Editing a nanobody against a Sinorhizobium AraC family regulator

The target is an AraC family transcriptional regulator from Sinorhizobium, possibly a single domain of it: MVQDSCDLLAQQVDQKITLSKLARMIGTNRTTLVNRFEASFNCGPMTWLRHYRMTLAAGSLRNGHESVATVAESLGYENSNNFSTAFKAFHGLSPLRYRKMVAGREKPA

The starting binder is a nanobody, numbered sequentially along its chain: QVQLVETGGGLVQPGGSLRLSCTASGFIPFIGSVTWYRQAPGKQRELVAVITSMDGYANYTDSVRGRFTISRDNTKNMVYLQMNSLKPEDTAVYYCNVGDNKSWGQGTQVTVSS

All structures and binding effects here are computed predictions, not laboratory measurements.

The first trial, I28T in the binder's CDR1, is computed to be favorable. The starting design has no reliable pose, and the variant adopts one. T28 makes no lasting contact with the target, so contacts do not explain the gain. This variant becomes the template, the best design so far and the basis for further edits.

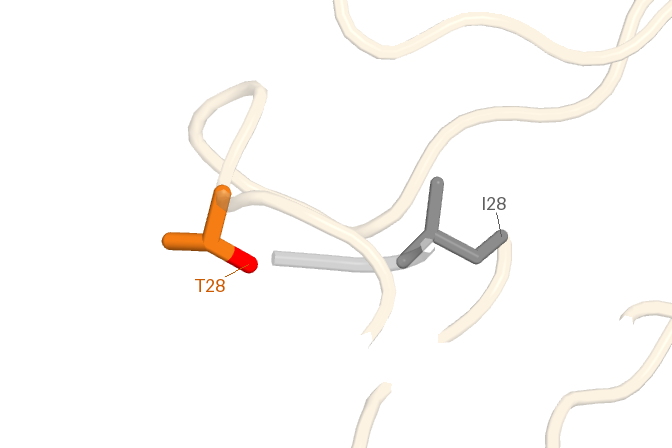
Position 28 for I28T, with no target residue near enough to draw; close-ups show old side chains in gray, new ones in orange and target residues in blue. Only one of the repeated predictions is pictured each time, with dashes for its possible hydrogen bonds; the text counts only contacts that most of the models share.

Trial 2 combines S33N and T35W in CDR1 with Y57N in CDR2, and is predicted to be very damaging. In the template, S33 hydrogen-bonds to target H91 and the backbone of target F90, T35 grazes H91, and Y57 rests on target R62. The variant has no dependable pose. Crowding near H91 or loss of the aromatic ring could be responsible.

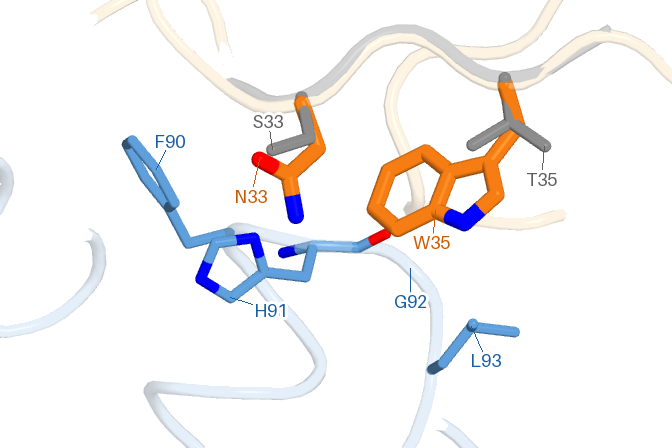
S33N and T35W beside target F90, H91, G92 and L93.

I31L, S53R and G99T, one edit in each CDR, are expected to reduce affinity sharply in trial 3. Before the edits, I31 brushes target H51, S53 lies against target F90, and G99 skims the target stretch from K88 to G92. Afterward the pose is unresolved. The two small residues may leave little room for larger replacements, but no edit is isolated.

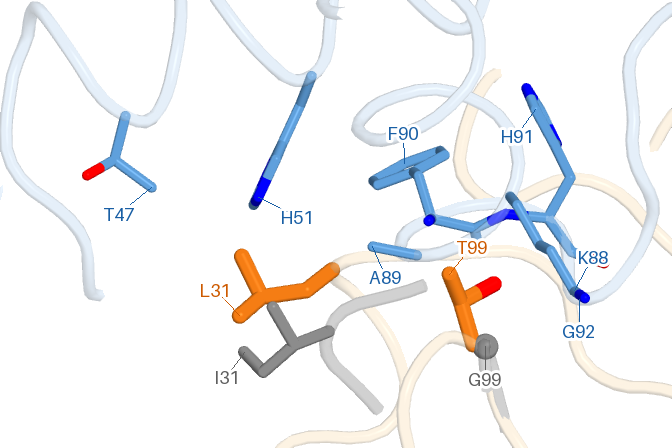
I31L and G99T with target H51 and K88 through G92.

Trial 4 brings G32A, Y57W and D100L, together computed to be highly unfavorable. In the template, G32 lightly touches target F90 and Y57 meets target R62, while D100 in CDR3 packs against target A89 and shares a backbone hydrogen bond with it. The variant finds no settled pose, and the three effects cannot be separated.

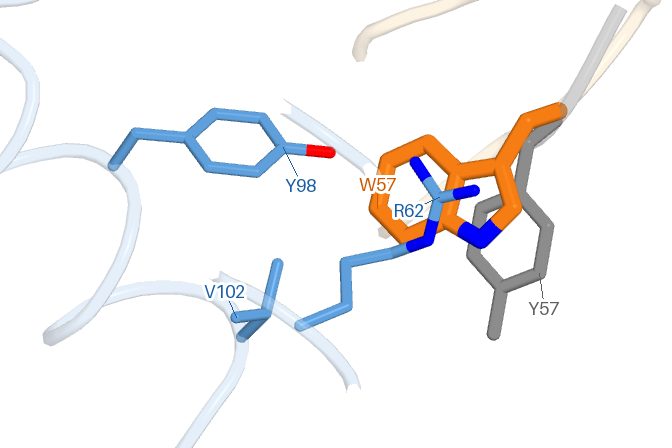
Y57W near target R62, Y98 and V102.

The fifth trial, I31F with N59Y and D100L, is predicted to weaken binding greatly. It places rings where I31 grazes target H51 and where N59 in CDR2 sits against target M101 and V102, and it removes the charge beside target A89. Added bulk or the missing carboxylate might explain why the pose becomes uncertain.

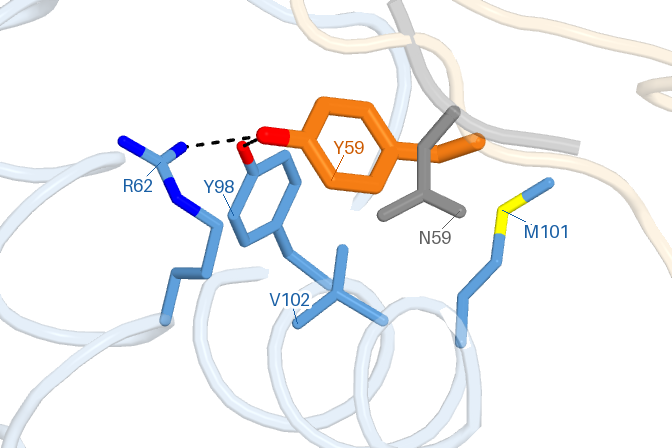
N59Y among target R62, Y98, M101 and V102.

A large drop in affinity is expected for trial 6, which makes S53D, Y57W and G99T. The edits put a charge where serine meets target F90, a larger ring at target R62, and a branched side chain where glycine skirts target K88 to G92. No reliable pose remains. An aromatic face is generally a poor partner for aspartate, though any of the three could be at fault.

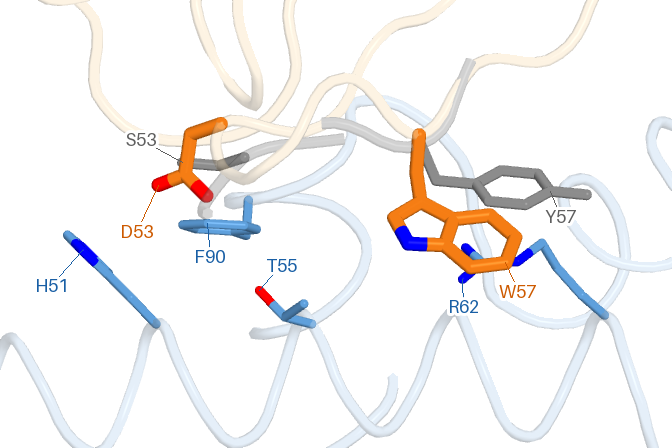
Y57W and S53D with target H51, T55, R62 and F90.

Trial 7 introduces M54H, D55S and D100W, and is predicted to be severely damaging. In the template's CDR2, M54 lies along the target helix at H51 and T55, and D55 touches target T55 and forms a salt bridge with target R62. Serine cannot supply that charge, histidine is more polar than methionine, and tryptophan adds bulk beside target A89. Each may contribute to the loss of a defined pose.

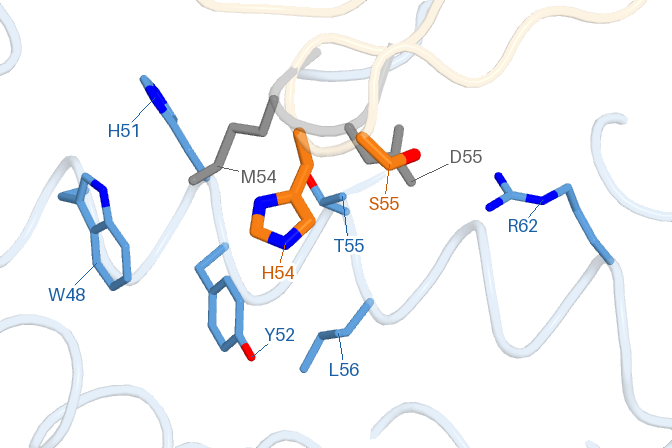
M54H and D55S along target W48, H51, Y52, T55 and R62.

D100Q alone, in trial 8, is computed to be strongly unfavorable. The aspartate's contacts with target A89 give way to an uncertain pose. Glutamine could in principle make the same backbone hydrogen bond, so the side chain's short length or negative charge probably matters. That would also fit the trials containing D100L and D100W.

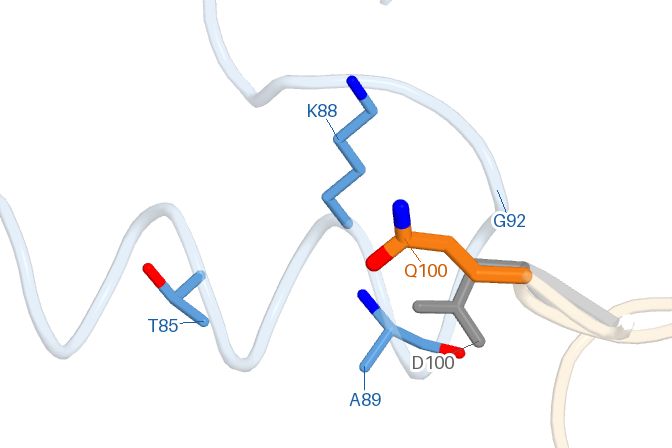
D100Q next to target T85, K88, A89 and G92.

Trial 9 makes only I31L, which is predicted to strengthen binding substantially. Isoleucine merely brushes target H51, whereas leucine packs against target N42 in a loop. Elsewhere, binder T52 gains contact with target H91, and binder D62 loses a salt bridge to target R105. Leucine branches farther from the backbone, which may seat CDR1 better. I31L joins the template, and its effect here suggests that S53R or G99T caused the loss in trial 3.

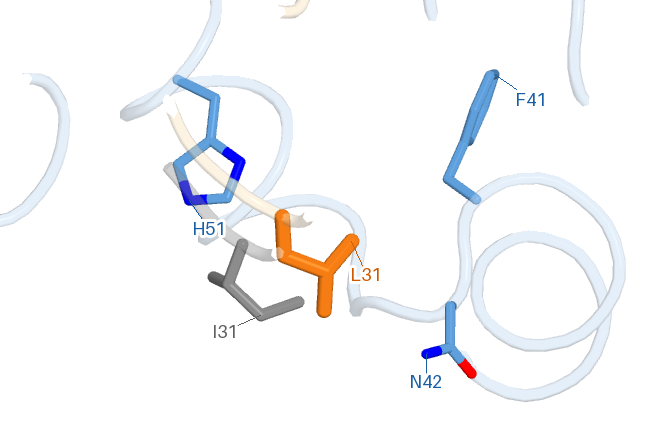
I31L with target F41, N42 and H51.

V50A, N59M and G99I make up trial 10 and are expected to reduce affinity steeply. In the template, binder V50 and N59 both touch target M101, N59 hydrogen-bonds to target Y98, and G99 passes close to target K88 through G92. The variant has no trustworthy pose. Alanine offers less surface, methionine lacks the hydrogen-bonding amide, and isoleucine may not fit the glycine's space.

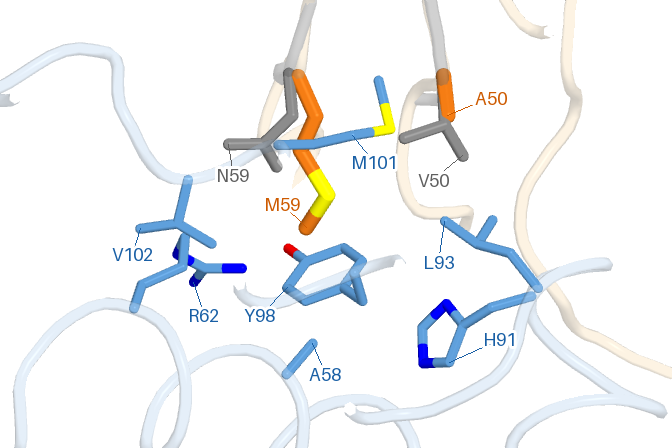
N59M and V50A near target H91, L93, Y98, M101 and V102.

Trial 11 is the single CDR2 edit T52I, predicted to be very damaging. Threonine packs against target T55 and H91, while the isoleucine variant has no settled pose. On this template, the larger side chain may be hard to accommodate.

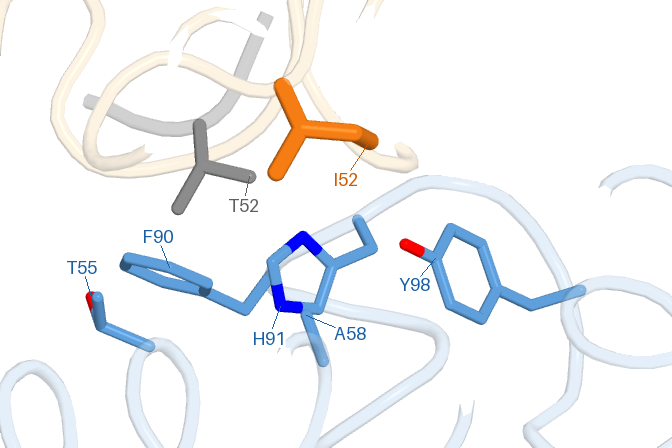
T52I among target T55, A58, F90, H91 and Y98.

In trial 12, G32Y, S53A and Y57F together are expected to enhance affinity. Y32 packs against target H51, where glycine only grazed target F90. A53 sits more firmly on F90 than serine did and makes a backbone hydrogen bond to target T55. F57 keeps the contact with target R62 and also reaches target K107 and P108.

Nearby, binder L31 gains packing on target F41 and a backbone hydrogen bond to H51. Binder S33 trades its backbone bond with F90 for packing, and binder L47 and V50 leave target M101. Better nonpolar contact plausibly outweighs these losses, though no single edit can take the credit. All three enter the template.

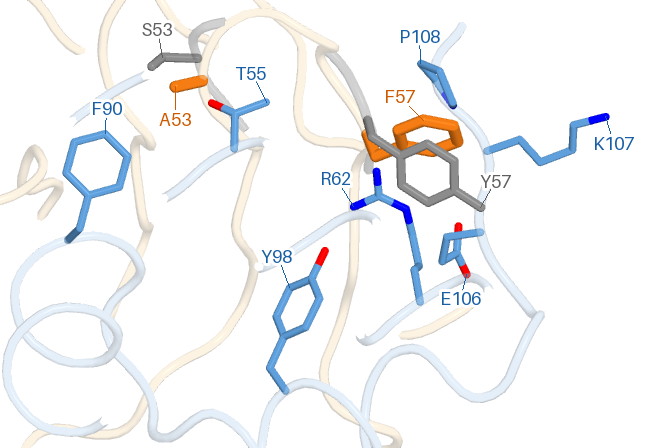
Y57F and S53A with target T55, R62, F90, K107 and P108.

Trial 13, with L31I, G99M and D100N, is computed to be highly unfavorable. I31 retains leucine's contacts with target F41 and H51 and adds target C43. M99 packs on target H51 and F90, where glycine made only glancing contact with A89 and F90. N100, however, loses aspartate's salt bridge to target R50 and its backbone bond to A89. Binder M54 also leaves target T55 as binder T52 meets it. The extra packing apparently cannot compensate, consistent with the preferences for L31 and D100 in trials 9 and 8.

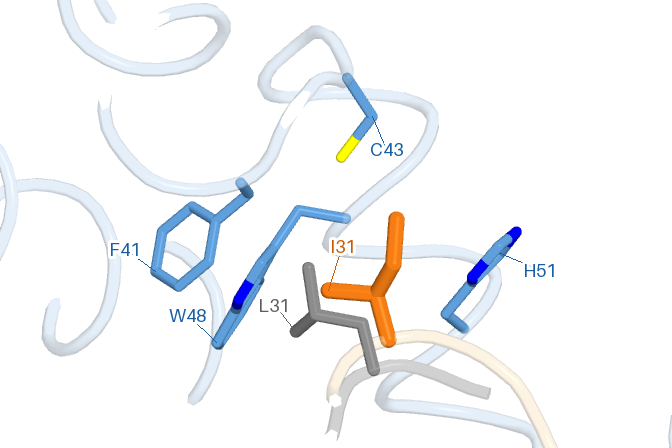
L31I beside target F41, C43, W48 and H51.

T52I, A58P and N101G, combined in trial 14, are predicted to be advantageous. I52 packs against target A58, H91 and Y98, which threonine only brushes in the current template. Binder A58 grazed target E106 and K107, but P58 has no persistent contact, nor does binder position 101 before or after. Binder D100 switches its salt bridge from target R50 to K88 and packs on A89. Binder N59 gains packing on target Y98 and loses V102, while binder T35 loses a hydrogen bond to the H91 backbone.

All three edits are kept. Since T52I alone was predicted to be very damaging in trial 11, its fit seems to depend on the accompanying edits, those of trial 12, or both.

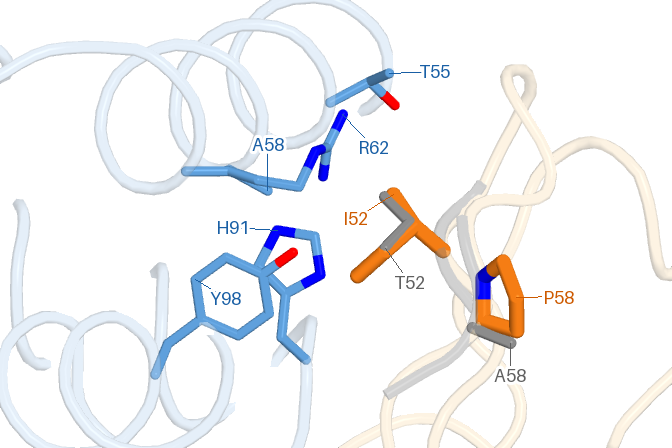
T52I and A58P with target T55, A58, R62, H91 and Y98.

Trial 15 makes F57P, which is predicted to weaken binding. Proline still touches target R62, and binder T35 regains its bond to the target H91 backbone. However, binder A53 loses its hydrogen bond to target T55, and binder D55 loses both its T55 contact and its salt bridge to R62. A second proline next to P58 probably distorts CDR2.

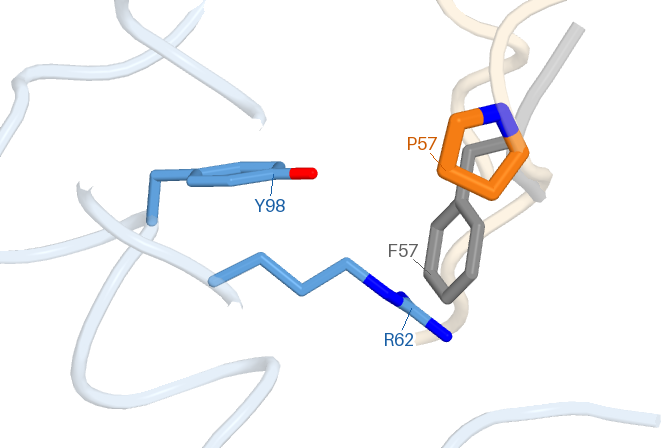
F57P near target R62 and Y98.

For trial 16, T28Y, L31R and D55K are expected to reduce affinity greatly. In the template, T28 skims target F41 and N42, L31 packs on F41 and bonds through its backbone to target H51, and D55 pairs with target R62. The variant has no reliable pose. Arginine puts a charge at a nonpolar contact and lysine may repel R62, though neither is tested alone.

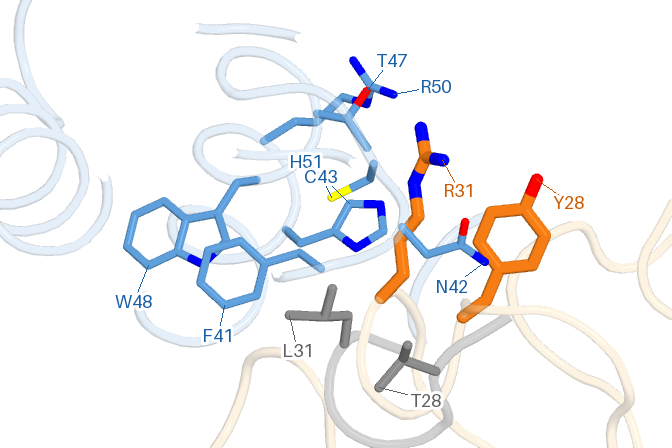
L31R and T28Y with target F41, N42, C43 and H51.

The best design overall comes from trial 14 and is predicted to bind far more strongly than the start, with a well-defined interface. It carries I28T, I31L, G32Y, T52I, S53A, Y57F, A58P and N101G: QVQLVETGGGLVQPGGSLRLSCTASGFTPFLYSVTWYRQAPGKQRELVAVIIAMDGFPNYTDSVRGRFTISRDNTKNMVYLQMNSLKPEDTAVYYCNVGDGKSWGQGTQVTVSS

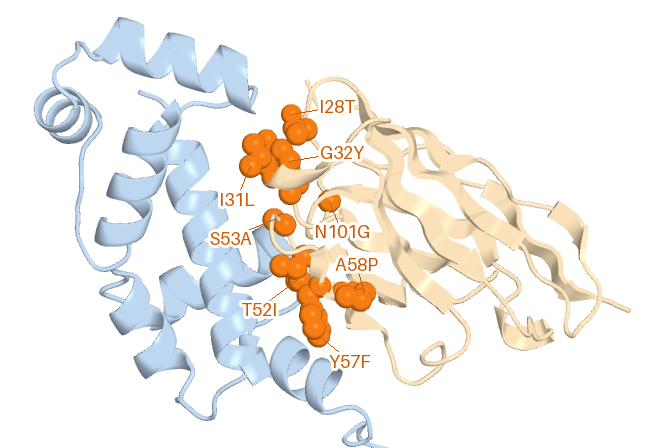
The final complex, with the target in pale blue, the binder in pale orange and side chains that differ from the start as orange spheres.

For this target, the predictions favor a binder that covers its helices with well-fitted nonpolar and aromatic side chains. In CDR1, that means L31 on target F41, Y32 on target H51, and a small polar S33 bonding to target H91. In CDR2, it means a small A53 on target F90, M54 along target W48, H51, Y52 and T55, and F57 on target R62. I52 suits target A58, H91 and Y98, but is favored only alongside other edits.

The favored polar anchors are binder D55 at target R62, D100 at target K88 and A89, and N59 at target Y98. From the framework, binder L47 covers target L93 and R65 bonds to the backbone of target M101.

The predictions argue most directly against replacing D100 with glutamine, returning position 31 to isoleucine, or putting proline at 57. Enlarging G99, placing a charge at 31 or 53, and removing the acid at 55 also look unfavorable, though that evidence comes only from combined edits.